The target is the ribosomal silencing factor RsfS from Micrococcaceae: MGAHADSIALVHAAALAASEKKAENQVALDVADRLGVTDAFLIVSGSSEPQVNAIVDEIQAKLLEKFDLRPVRREGFGMGRWVLLDYGDVVVHVQHQEDRVFYALERLWADCPVIDLPTEVAQEQH

The starting binder is a nanobody, numbered sequentially along its chain: QLQLQESGPGLVKPSETLSLTCTVSGGSESIKDALEGWIRQPPGKGLEWIGHINQNGETHYNPSLENRVTISVDTSKNQFSLKLSSVTAADTAVYYCARHEIRILNDRLEFKLYRGQGTLVTVSS

The site spans helices and strands of RsfS. The binder's CDR3 loop lays L109 and F111 against a hydrophobic patch around target F41, its framework gathers around target F102, and CDR1 reaches target R34 and L108. All structures and binding effects here are computed rather than measured.

The H52R/R108N/L113W form of the binder is predicted to grip the target less tightly than the start. It removes the arginine that pairs with target D86 and adds bulk at two positions near target Y103. No reliable bound structure emerges, and the loss cannot be assigned to one replacement.

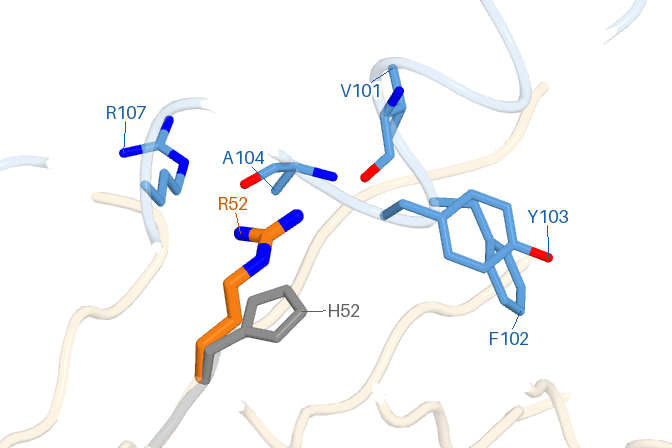
H52R laid onto the earlier pose near target Y103, A104 and R107, with the old side chain gray, the new one orange and target residues blue. Here and below, any dashes link polar atoms that lie close in one sampled model; the text counts only contacts that most of the models share.

If I102V is made, binding is expected to be better. In CDR3, isoleucine touches target L108 and W109, while valine, one carbon smaller, keeps only W109. The contacts do not explain the gain, but this candidate becomes the running best.

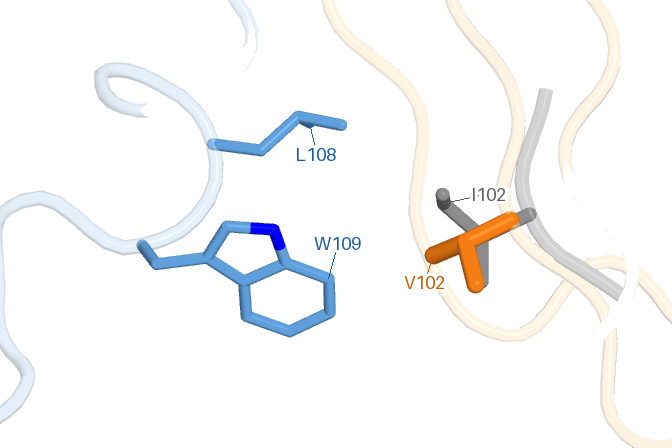
I102V beside target L108 and W109.

Versus the running best, D33T/R108K/F111P is predicted to bind far worse, and it cannot be placed with confidence. Binder D33 normally forms a salt bridge with target R34, and binder F111 rests against target F41, L84, H93 and L105. Losing the charge or the ring could contribute, as could proline's constraint on the loop backbone.

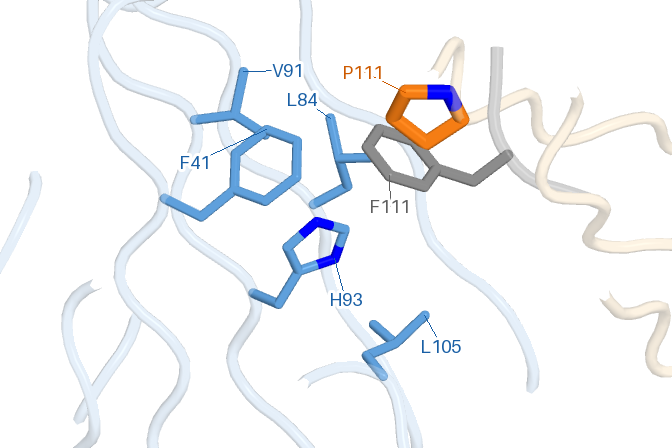
F111P among target F41, L84, H93 and L105.

The L113G form grips the target far more tightly in the model and is carried forward. Glycine gives up most of leucine's contact with target W82 and Y103, but binder A98 and H100 now meet target Y103, and H100 hydrogen-bonds to its backbone. Removing the side chain may let CDR3 settle closer.

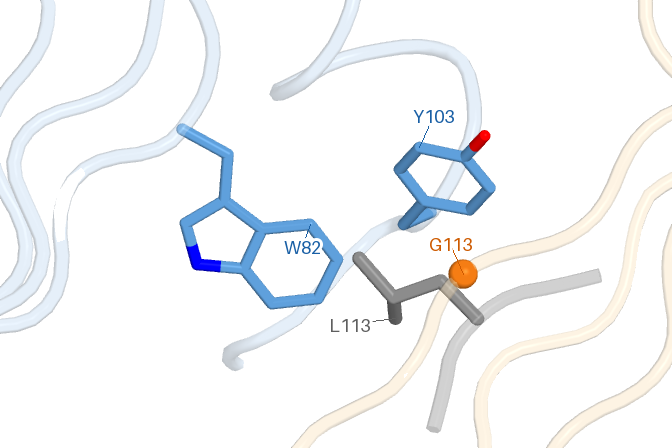
L113G next to target W82 and Y103.

If A34Y/H100R is made, predicted binding is much poorer. Binder A34 only grazes target L108, whereas H100 nestles among target Y103, L105 and L108. Larger side chains, one of them charged, may fit this hydrophobic area badly, though there is no dependable pose to confirm it.

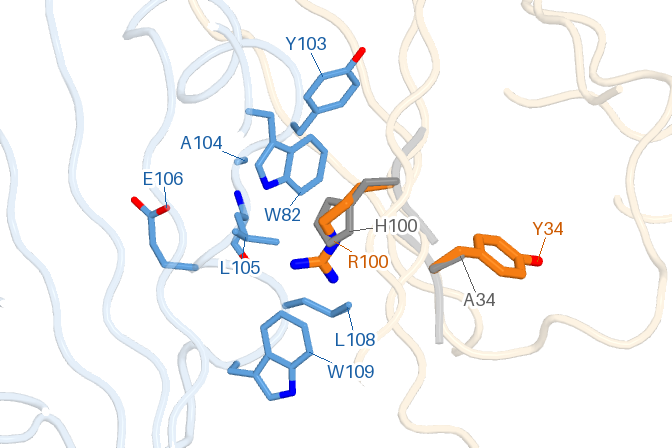
H100R and A34Y laid onto the earlier pose near target Y103, L105 and L108.

Versus the running best, H100Q is computed to bind about equally well, so histidine stays. Glutamine keeps the hydrogen bond to the target Y103 backbone and the same packing partners, suggesting that either medium-sized polar side chain can serve. Elsewhere, binder R108 loses its salt bridge to target D86 without an evident net cost.

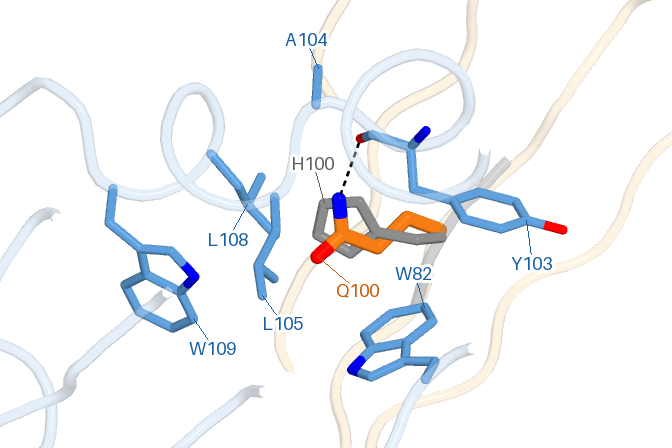
H100Q among target Y103, L105 and L108.

The D33Y/A34S form is predicted to hold the target more tightly and becomes the running best. Tyrosine trades the salt bridge with target R34 for broad contact across target R34, L35, L108 and W109, a surface suited to an aromatic ring. Serine, like alanine, only brushes target L108. The contacts change most at position 33, but neither replacement is tested alone.

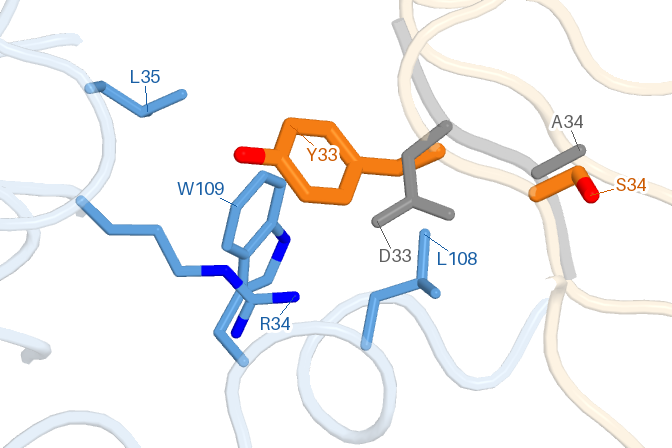
D33Y and A34S beside target R34, L35, L108 and W109.

With A98I/R108S, binding is expected to be much poorer, and the bound arrangement is uncertain. Binder A98 sits against target F102 and Y103, where a branched isoleucine may lack room. Serine is also probably too short to keep binder R108's contact with target R73.

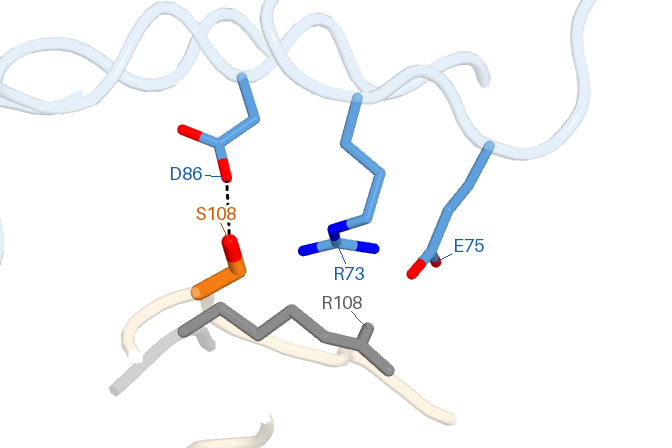
R108S near target R73, E75 and D86.

Against the running best, the binder's L35V replacement is predicted to bind far worse. This CDR1 leucine spans target A104 and L108, but valine reaches only L108. Binder A98 also loses contact with target Y103, while H100 loses its backbone hydrogen bond there and its contact with target L108. Leucine therefore seems to help position CDR3.

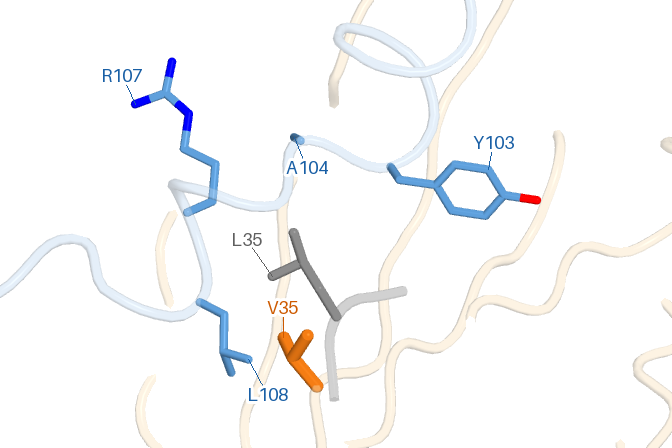
Binder L35V near target A104, R107 and L108.

The R99N form grips the target about as tightly in the model and is not kept. Both side chains only skim target Y103, so this CDR3 position appears to contribute little directly.

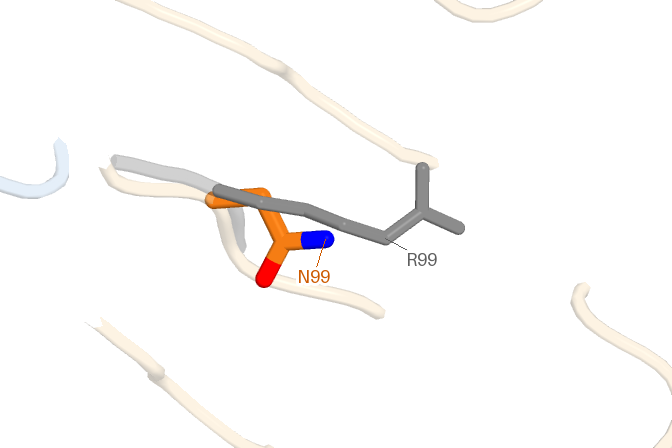
R99N, with no target residue close enough to be drawn.

If E36S/Q55N/H60D is made, predicted binding is better, and all three join the running best. In CDR2, aspartate turns histidine's hydrogen bond with target R107 into a salt bridge. Position 36 has no steady target contact, and position 55 stays marginal. In CDR3, F111 gains a backbone hydrogen bond to target E75, although E110 moves near that same negative charge and V102 leaves target W109. The new charge pair is a plausible cause, but it is not isolated.

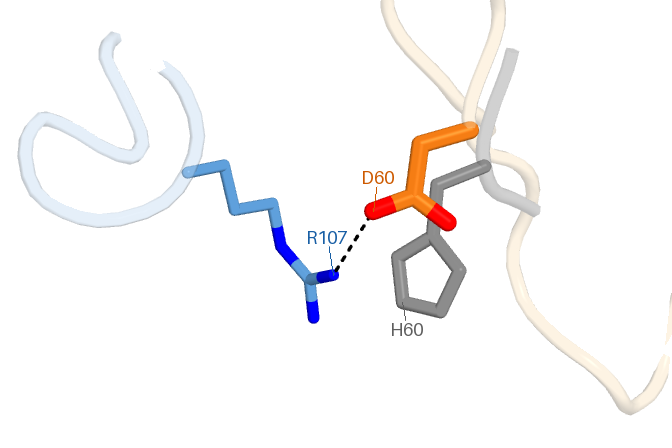
H60D beside target R107.

Versus the running best, Y33V/L35V/D60R is computed to bind far worse. Valine at 33 loses target R34 and L35, and arginine at 60 abandons target R107 for target A110 and a salt bridge with D111. Binder A98 again parts from target Y103, as it does with L35V alone, so that replacement may explain some of the loss.

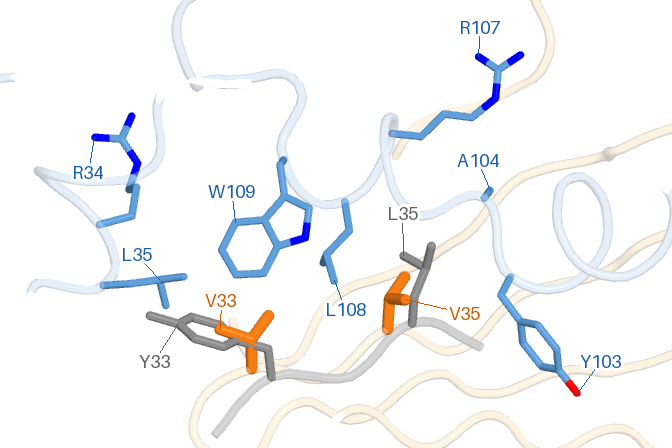
Binder Y33V and L35V near target R34, L35, L108 and W109.

The D60N/H100R/K112F form is predicted to grip much less tightly, with no trustworthy pose. It neutralizes the partner of target R107, again puts arginine in histidine's largely hydrophobic niche, and adds a ring near target W82. Both candidates containing H100R fare badly, which casts suspicion on it without proving it responsible.

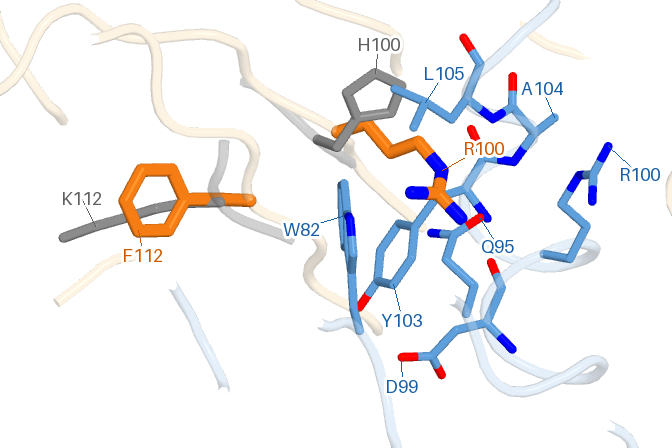
H100R and K112F laid onto the earlier pose near target W82, Y103 and L105.

If Y33I/H100W/Y114F is made, binding is expected to be far poorer. Tryptophan keeps histidine's contacts and adds target W109, but isoleucine loses target R34 and L35. Backbone hydrogen bonds also disappear between binder position 114 and target Y103, and between binder F111 and target E75. Together, the replacements may shift CDR3 out of place.

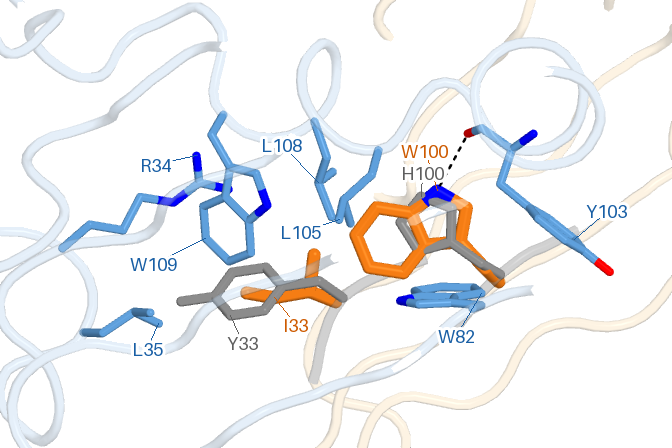
H100W and Y33I among target R34, L35, Y103, L108 and W109.

Compared with the running best, F111Y is predicted to bind far worse. The ring keeps most of its neighbors but loses target W109, and binder Y114 loses its backbone hydrogen bond to target Y103. Tyrosine adds only a hydroxyl, so this mostly hydrophobic pocket probably has little room for an extra polar group.

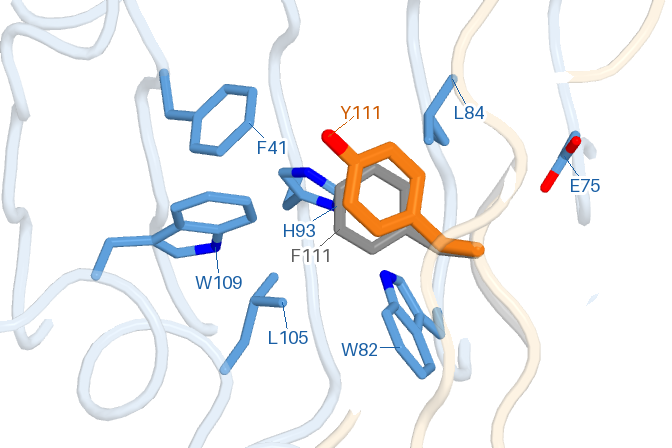
F111Y among target F41, W82, L84, H93, L105 and W109.

The best design overall carries D33Y/A34S/E36S/Q55N/H60D/I102V/L113G and is predicted to bind far better than the start, with a confidently modelled interface: QLQLQESGPGLVKPSETLSLTCTVSGGSESIKYSLSGWIRQPPGKGLEWIGHINNNGETDYNPSLENRVTISVDTSKNQFSLKLSSVTAADTAVYYCARHEVRILNDRLEFKGYRGQGTLVTVSS

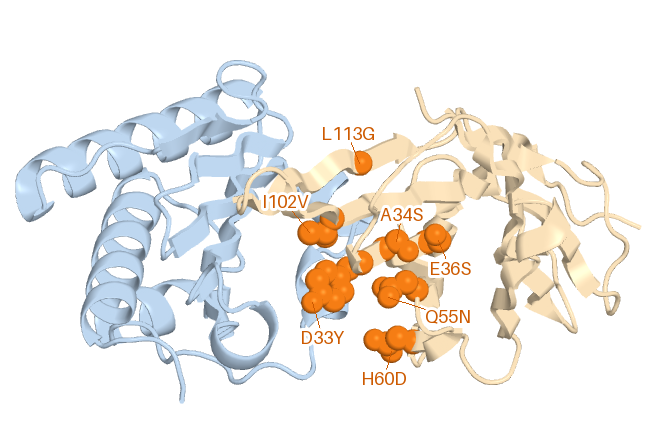
The final complex, with the target pale blue, the binder pale orange and side chains that differ from the start as orange spheres.

The predictions favor a binder that covers the hydrophobic surface of RsfS with closely fitted side chains. Binder F111 fills the pocket around target F41 and L84, with binder L109 alongside. Framework I39, L47, Y96 and R115 surround target F102, though none is varied. Binder position 100 suits histidine or glutamine, which can hydrogen-bond to the target Y103 backbone, and position 35 prefers leucine. Smaller is favored at two CDR3 positions, with glycine at 113 and valine at 102. An aromatic residue at 33 and an acid at 60, facing target R107, are also favored, though each is supported only in combination with other replacements.

The clearest things to avoid in the binder are tyrosine at 111 and valine at 35, each of which alone sharply lowers predicted binding. Combined replacements also argue, less directly, against arginine or tryptophan at 100, isoleucine at 98, proline at 111 and giving up the arginine at 108.